# Fitting a helical minibinder to TraM

The binder covered a largely helical face of the relaxosome protein TraM, a long strip of hydrophobic side chains interspersed with polar and charged ones. The starting design had 65 residues, arranged as two helices joined by a loop.

Target sequence: MPRKNIYFKDKIDREIQDILEIEIQKGATTSDMNYSSIVNELVRLGLMVYKSKEEGSTFDLDGFRRDLIKKVSGSREGMMILTALVSEIYVTLKGPEAGVALDDLINNNISAINVAEDNAERQHFLMD

Starting binder sequence: SDREEIKRILRPIFQANLNYLYSLANAYTQKAVESGYPPREVREFARESESLLEDLHREMDRLLQ

In silico complex, binder last:
Amino acid sequence: MPRKNIYFKDKIDREIQDILEIEIQKGATTSDMNYSSIVNELVRLGLMVYKSKEEGSTFDLDGFRRDLIKKVSGSREGMMILTALVSEIYVTLKGPEAGVALDDLINNNISAINVAEDNAERQHFLMD
Amino acid sequence: SDREEIKRILRPIFQANLNYLYSLANAYTQKAVESGYPPREVREFARESESLLEDLHREMDRLLQ
């Protein structure tokens, strides 16, 4: 592992010392967290940002977070809409002596779950 | 009852979607590791993902109880 002599601006050095102090107060040990380890972590983060700017990164952890939140939100709305919609259809069919088993109805509409995620906001649904 | 039958049939469908979302969160976590994100950021993402999916699972159970 190479050693380098680096001059830190007083403000940057102070901020690194502040981070170290906070992490030790949170229970970090001096063997787990020291000035060098903090600097290496911060440089690693900076390199990730730099590479993202230079390469136009296609993978972004914040992008993954936003995508997952969107999909979970859509699934939640879809579950509420599908439950209500399937219940309404079933009651309608049962009233006129519908002979179609509910299993057959659900199987014919299994693909609709993905569509319902997109439609949940404009249809009848319950909000938390 | 009819309501209970609907819930019994919908549960496997909703569970399959939930299982897909768990798999997606795990794939995103793996991609974050492979992309060189700091372990702290990856752990935070994993915790947030697990919390979000556990909340969704509870909502499914509420709808289908």

All structures and binding changes described here came from computational prediction, not from laboratory measurement. Each trial edited the binder and was compared with the working design, the best one up to that point.

## Trial 1

R40->S shortened a helix 2 residue that had no lasting contact with TraM. The edit was predicted to be tolerated but was not kept. Serine made no contact either, suggesting that this position contributed little.

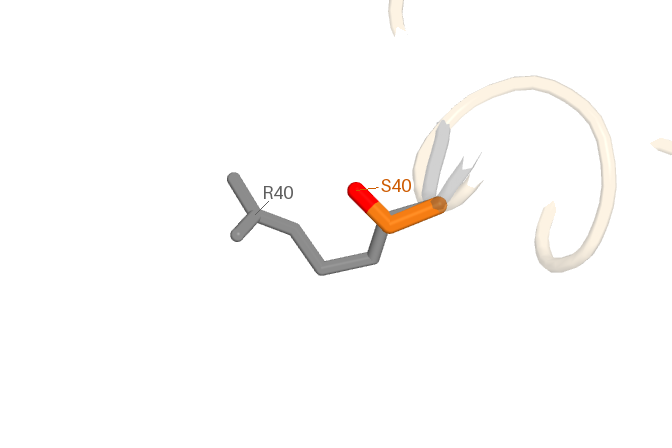
Binder edit R40->S, with the old side chain gray and the new one orange; target residues, blue in these close-ups, are too distant to appear here. These views use one predicted model apiece and draw its polar contacts as dashes; some don't hold up in repeat predictions, and the text doesn't count them.

## Trial 2

Y28->W and Y37->F were made together. Y28, in helix 1, lay against target F64 and hydrogen-bonded to target D67; Y37, in the loop, hydrogen-bonded to the backbone of target L61.

The pair underperformed in silico and was dropped. Tryptophan additionally reached target L68 and F125, but both hydrogen bonds disappeared. Phenylalanine lacks tyrosine's hydroxyl, so losing the loop's backbone anchor was a plausible cause, though untested alone.

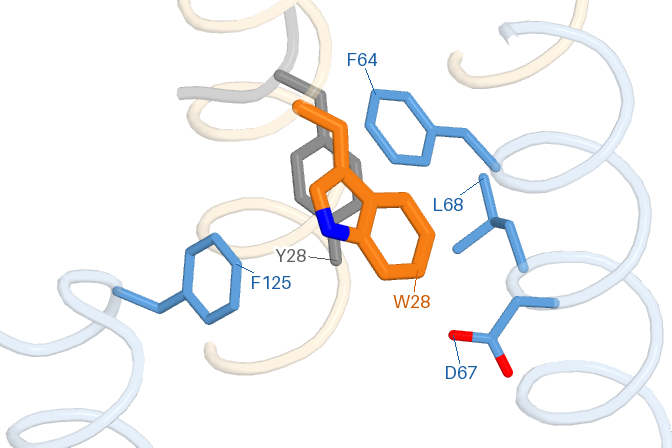
Y28->W beside target F64, D67, L68 and F125.

## Trial 3

L56->K replaced a helix 2 leucine nestled among target V72, S75, R76 and M79. Predicted affinity fell, and the edit was rejected. The variant could not be placed reliably, but a positive charge probably suited neither the hydrophobic neighbours nor the nearby arginine.

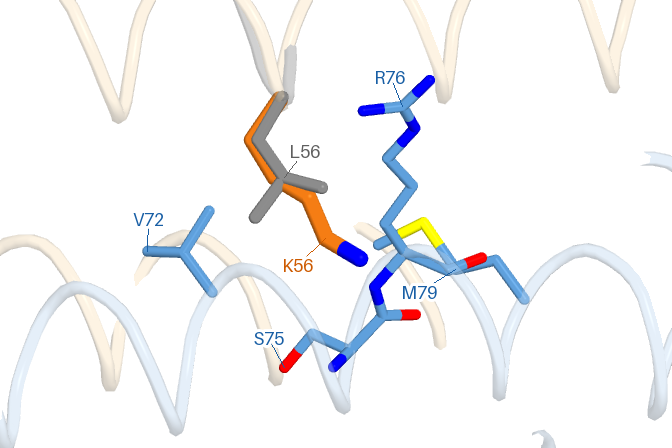
L56->K overlaid on the earlier pose, with target V72, S75, R76 and M79.

## Trial 4

This trial combined I9->E, A32->G, R40->T and E59->Q. I9 rested against target L102 and I106, A32 grazed target L61 and F64, and E59 grazed target R76 and M80. R40 pointed clear of TraM.

The set was predicted to be damaging and was discarded. Binder Q59 leaned on target R76, but binder E9 lost isoleucine's contacts. Exchanging a hydrophobic contact for a charge may have contributed.

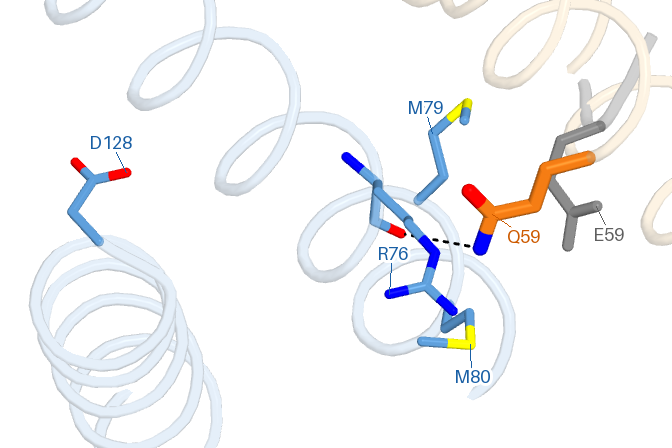
E59->Q near target R76, M79, M80 and D128.

## Trial 5

N17->R changed a helix 1 residue hydrogen-bonded to target S75, while E59->D shortened the acid at the fringe of target R76.

The variant outperformed its parent in silico and became the working design. Binder R17 preserved the hydrogen bond, and binder D59 formed a salt bridge with target R76. That charge pairing may have helped, although the edits were not separated.

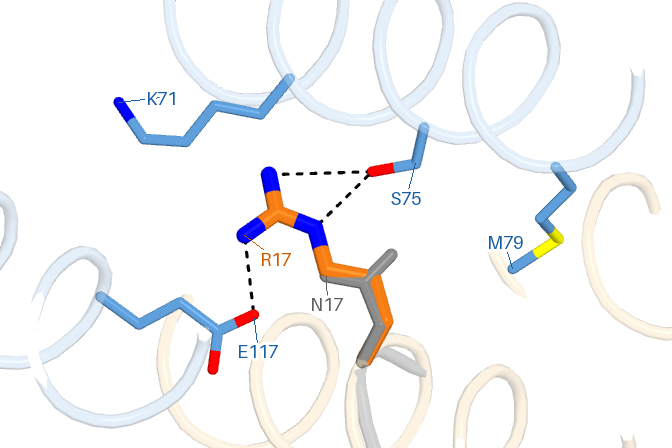
N17->R with target K71, S75, M79 and E117.

## Trial 6

K7->A trimmed a helix 1 lysine that did not engage TraM. Predicted affinity rose, and the edit was carried forward. Alanine also stayed clear of the target, so contacts did not explain the gain; its preference for helices was one possibility.

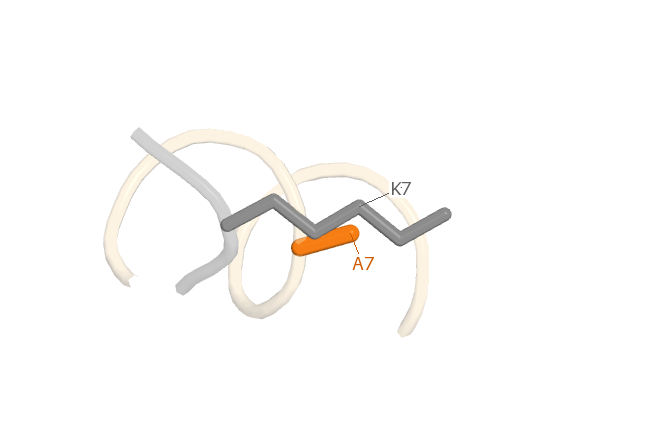
K7->A, with no target residue near enough to draw.

## Trial 7

Y28->G removed the ring that lay against target F64, D67 and F125, along with its hydrogen bond to D67.

The edit was predicted to be tolerated, leaving the working design unchanged. Glycine only brushed target F59 and F64, but binder L24 now met target F64 and binder R17 met target M79. These contacts may have compensated for the missing ring.

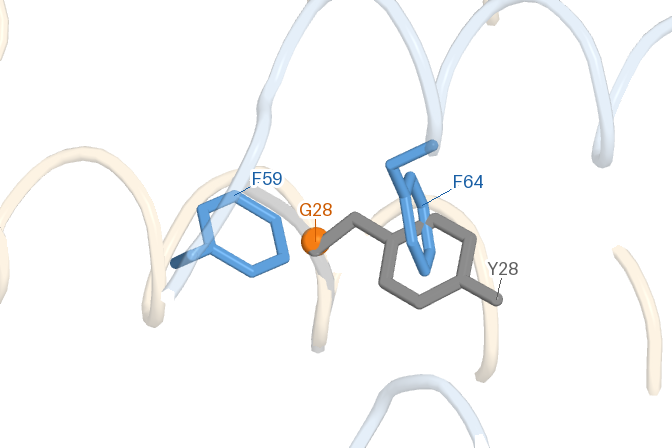
Y28->G beside target F59 and F64.

## Trial 8

The edits were R17->Q, Y20->F, L24->F and D55->N. R17 hydrogen-bonded to target S75 and formed a salt bridge with target E117. L24 contacted target K71, which Y20 only skimmed, and D55 skimmed target R76.

Predicted affinity fell, and none was retained. Binder Q17 kept the hydrogen bond without the salt bridge, F24 still met target K71, and binder F20 and N55 lost contact. Several small losses may have added up.

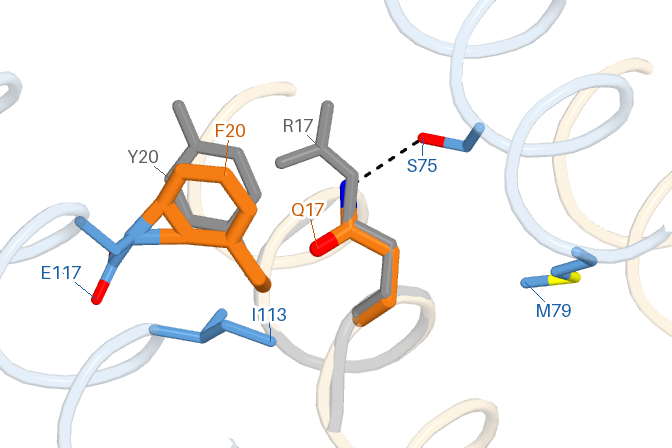
R17->Q and Y20->F with target S75, M79, I113 and E117.

## Trial 9

L10->H was paired with Y28->F. L10, in helix 1, sat against target T83 and V86, while Y28 still donated its hydrogen bond to target D67.

The pair was predicted to be severely damaging and was rejected. No dependable pose emerged. Since removing the whole tyrosine side chain had been tolerated, suspicion fell on the more polar histidine, or on the combination.

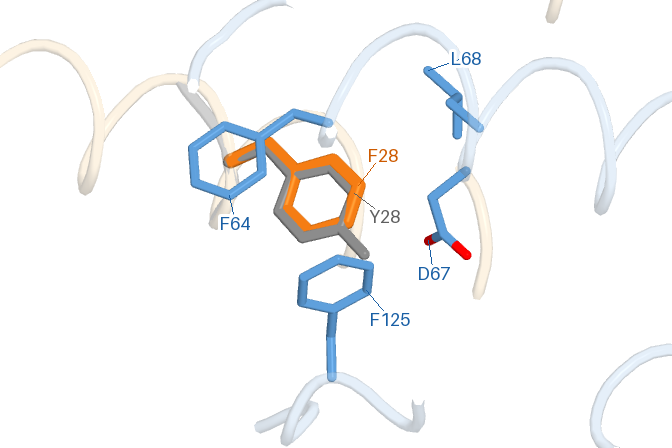
Y28->F overlaid on the earlier pose, with target F64, D67, L68 and F125.

## Trial 10

R17->E reversed the charge facing target S75 and E117, and E50->R reversed one away from the interface.

The variant performed about level in silico and was not adopted. Binder E17 still hydrogen-bonded to target S75 and also touched target M79, while binder R50 made no contact. The salt bridge to target E117 therefore seemed dispensable.

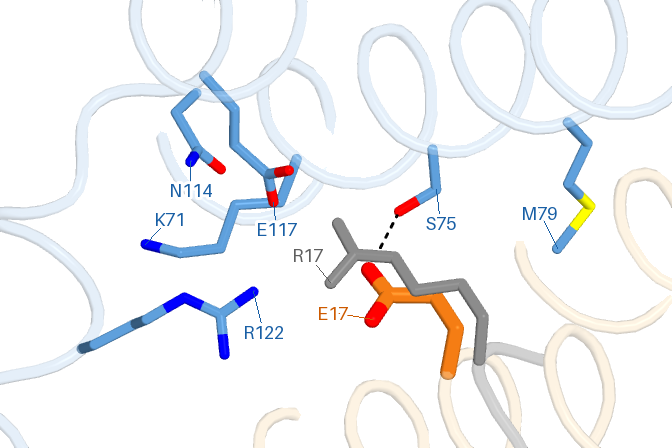
R17->E with target K71, S75, M79, N114, E117 and R122.

## Trial 11

Y22->R, Y28->G, L53->I and M60->A came together. Y22 had no stable target partner, Y28 covered target F64, D67 and F125, L53 brushed target V72, and M60 met target M79.

The combination was predicted to be advantageous and became the working design. Binder R22, I53 and A60 behaved much like their predecessors. With the ring at 28 gone, binder L24 again reached target F64 and binder R17 reached target M79; binder L10 also gained target L82. A closer fit may have helped, but Y28->G alone had been neutral, so no single edit earned the credit.

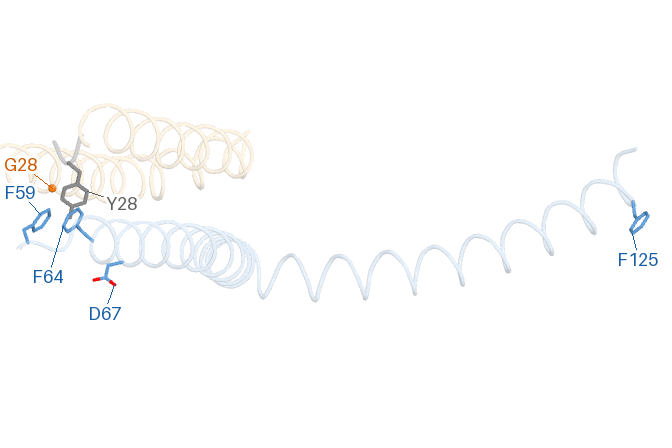
Y28->G with target F59, F64, D67 and F125.

## Trial 12

L10->E altered the leucine against target L82, T83 and V86, and E48->Q neutralized the helix 2 partner in a salt bridge with target R65.

The pair underperformed in silico and was set aside. Binder E10 hydrogen-bonded to target T83 but lost L82 and V86, and binder Q48 only grazed target R65. The new polar contacts apparently could not replace the lost packing and charge pairing.

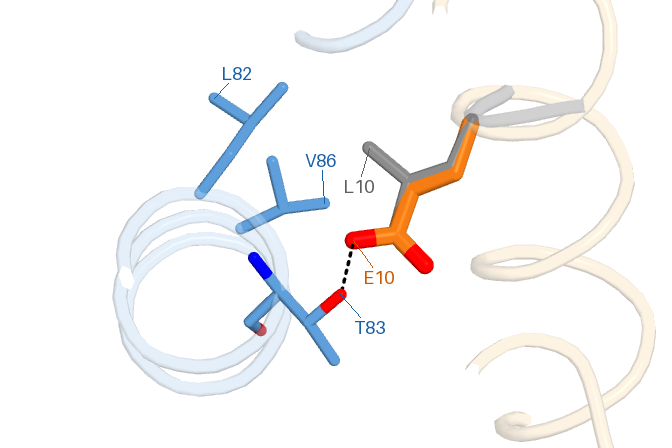
L10->E beside target L82, T83 and V86.

## Trial 13

E41->Q changed a residue skimming target L61, and D59->E lengthened the acid paired with target R76.

Predicted affinity held steady, so the working design stood. Binder Q41 remained peripheral and binder E59 kept the salt bridge, suggesting that either acid could serve in this background.

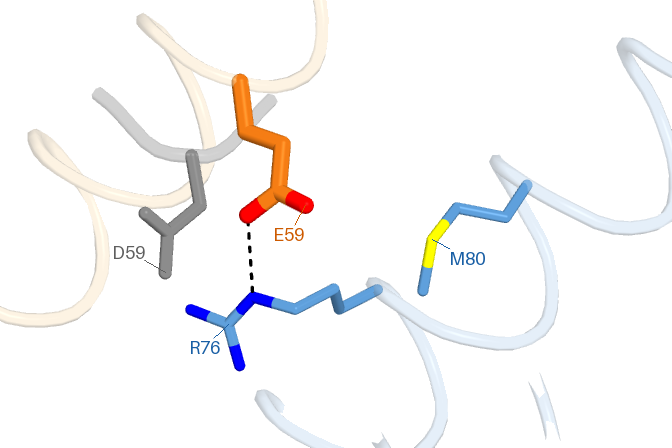
D59->E with target R76 and M80.

## Trial 14

Helix 1 received L18->A, L21->Y, L24->W and A32->I. Among target residues, M79 had lightly touched binder L18, V72 had met binder L21, F64, L68 and K71 had surrounded binder L24, and F59 and L61 had flanked binder A32.

Predicted affinity fell sharply, and the set was discarded. The complex could not be modelled with confidence. Enlarging several closely fitted side chains at once may have crowded the interface.

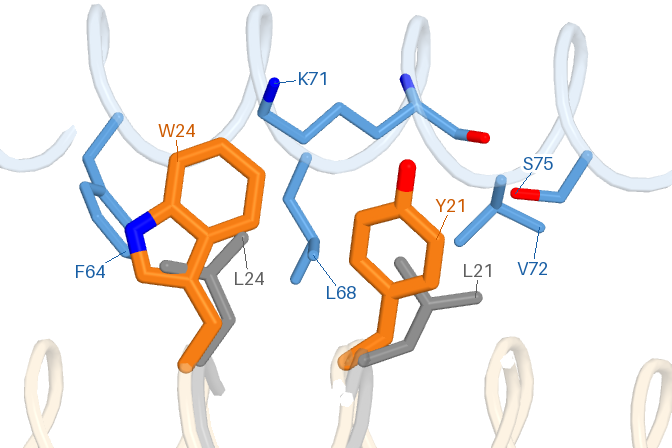
L24->W and L21->Y overlaid on the earlier pose, with target F64, L68, K71, V72 and S75.

## Trial 15

The edits were F14->Y, L24->F, E34->R and D59->E. F14 rested on target M79, L24 on target F64, L68 and K71, and D59 paired with target R76. E34 had no partner.

The set was predicted to be tolerated but was not carried forward. Binder Y14 added hydrogen bonds to target T83 and the M79 backbone, and binder F24 kept leucine's contacts. Binder R34 brushed target S52 and K53, while binder E59 touched target R76 without a salt bridge. Gains and losses may have cancelled.

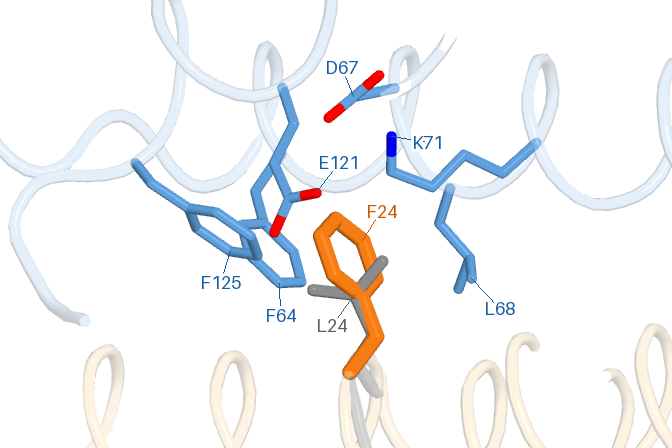
L24->F with target F64, D67, L68, K71, E121 and F125.

## Trial 16

L10->H, this time alone, replaced the leucine against target L82, T83 and V86. It was predicted to be damaging and was rejected. Histidine touched the same residues, so the cost probably lay in putting a polar ring on a largely hydrophobic patch, consistent with the glutamate variant.

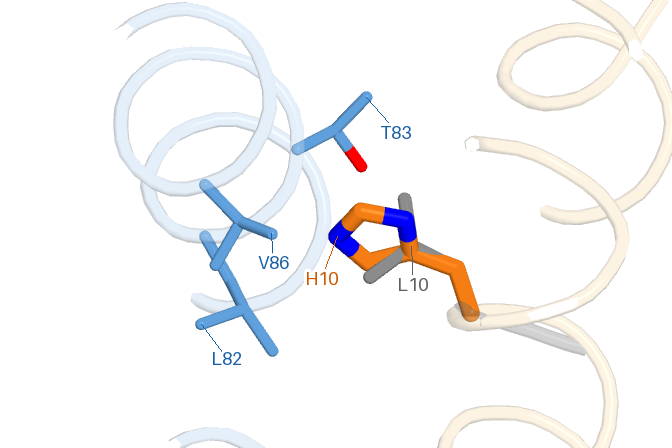
L10->H beside target L82, T83 and V86.

## Trial 17

This trial joined D2->R, I6->R, E41->R and L56->G. D2 contacted target Y90, I6 target S87 and Y90, and E41 grazed target L61. L56 filled the site between target V72, S75, R76 and M79.

The variant underperformed in silico and was dropped. Binder R2 kept target Y90, binder R6 traded it for target T83 and a hydrogen bond to S87, and binder R41 formed a salt bridge with target D62. Binder G56 left its site nearly empty, which may have outweighed the polar gains.

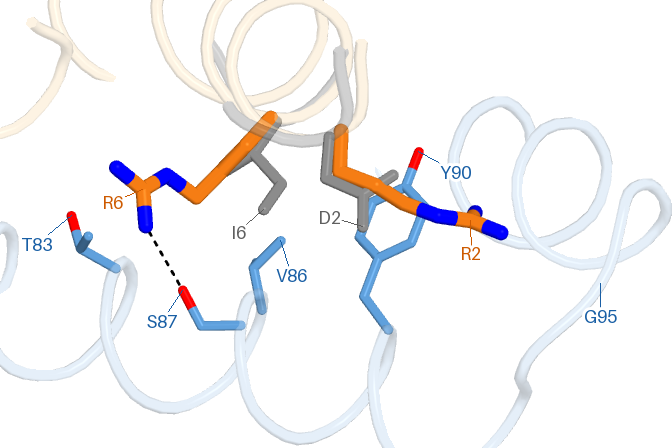
I6->R and D2->R with target T83, V86, S87, Y90 and G95.

## Trial 18

L18->F, L21->I, A32->L and F45->M exchanged one hydrophobic shape for another. L18 skimmed target M79, L21 met target V72, A32 met target F59 and L61, and F45 spanned target L61, F64, R65 and L68.

Predicted affinity fell, and the edits were not kept. Binder F18 engaged target M79 more fully, but binder I21 made only glancing contacts, binder L32 lost target F59, and binder M45 lost target L68. Shape evidently mattered as well as hydrophobicity, though no single cause was isolated.

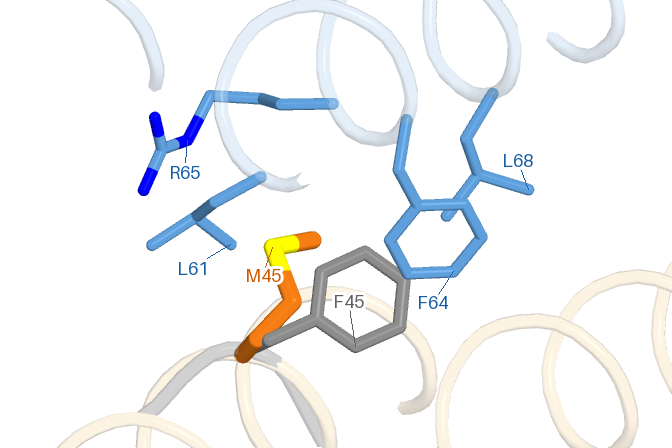
F45->M with target L61, F64, R65 and L68.

## Trial 19

L63->H changed a leucine near the end of helix 2 that lay against target M79 and M80. The edit was predicted to be tolerated but was not adopted. Histidine kept both contacts, perhaps because this edge position left it partly exposed to water.

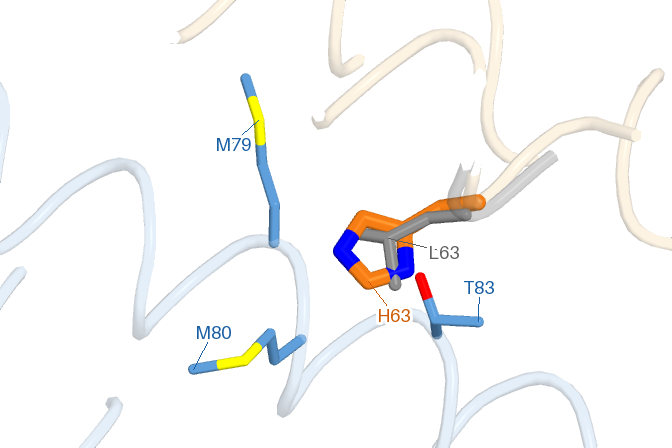
L63->H with target M79, M80 and T83.

## The resulting design

The best design was the one from trial 11, carrying K7->A, N17->R, Y22->R, Y28->G, L53->I, E59->D and M60->A. It far outperformed the starting design in silico, and its interface was predicted with confidence.

Final binder sequence: SDREEIARILRPIFQARLNYLRSLANAGTQKAVESGYPPREVREFARESESLIEDLHRDADRLLQ

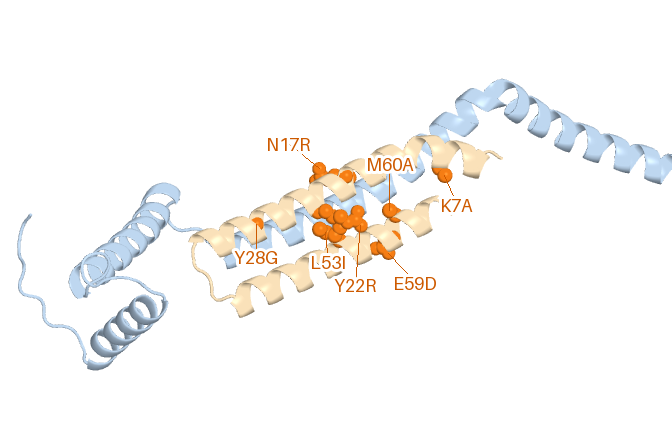
The final complex, with the target pale blue, the binder pale orange and the side chains that differ from the start as orange spheres.

## What TraM wants from a binder

The predictions favored well-fitted hydrophobic side chains along the strip. Single edits supported this most clearly for binder L10, against target L82, T83 and V86, and binder L56, between target V72 and M79. Combined edits suggested keeping binder I6 by target Y90, L21 by target V72, a small residue at 32, and F45 across target L61, F64 and L68. Binder position 24 accepted leucine or phenylalanine, and position 14 either phenylalanine or tyrosine.

Polar groups flanked this core in the favored models: binder Y37 bonded to the target backbone at F59 and L61, a polar residue at binder 17 bonded to target S75, and acids at binder 48 and 59 faced target R65 and R76. Binder position 28 needed no side chain, and position 7 did better with alanine than lysine.

The predictions argued against polar or charged residues at binder 10 and 56, against emptying the site at 56, and against enlarging binder 21, 24 and 32 together. Extra hydrogen bonds or salt bridges did not rescue variants that gave up hydrophobic fit.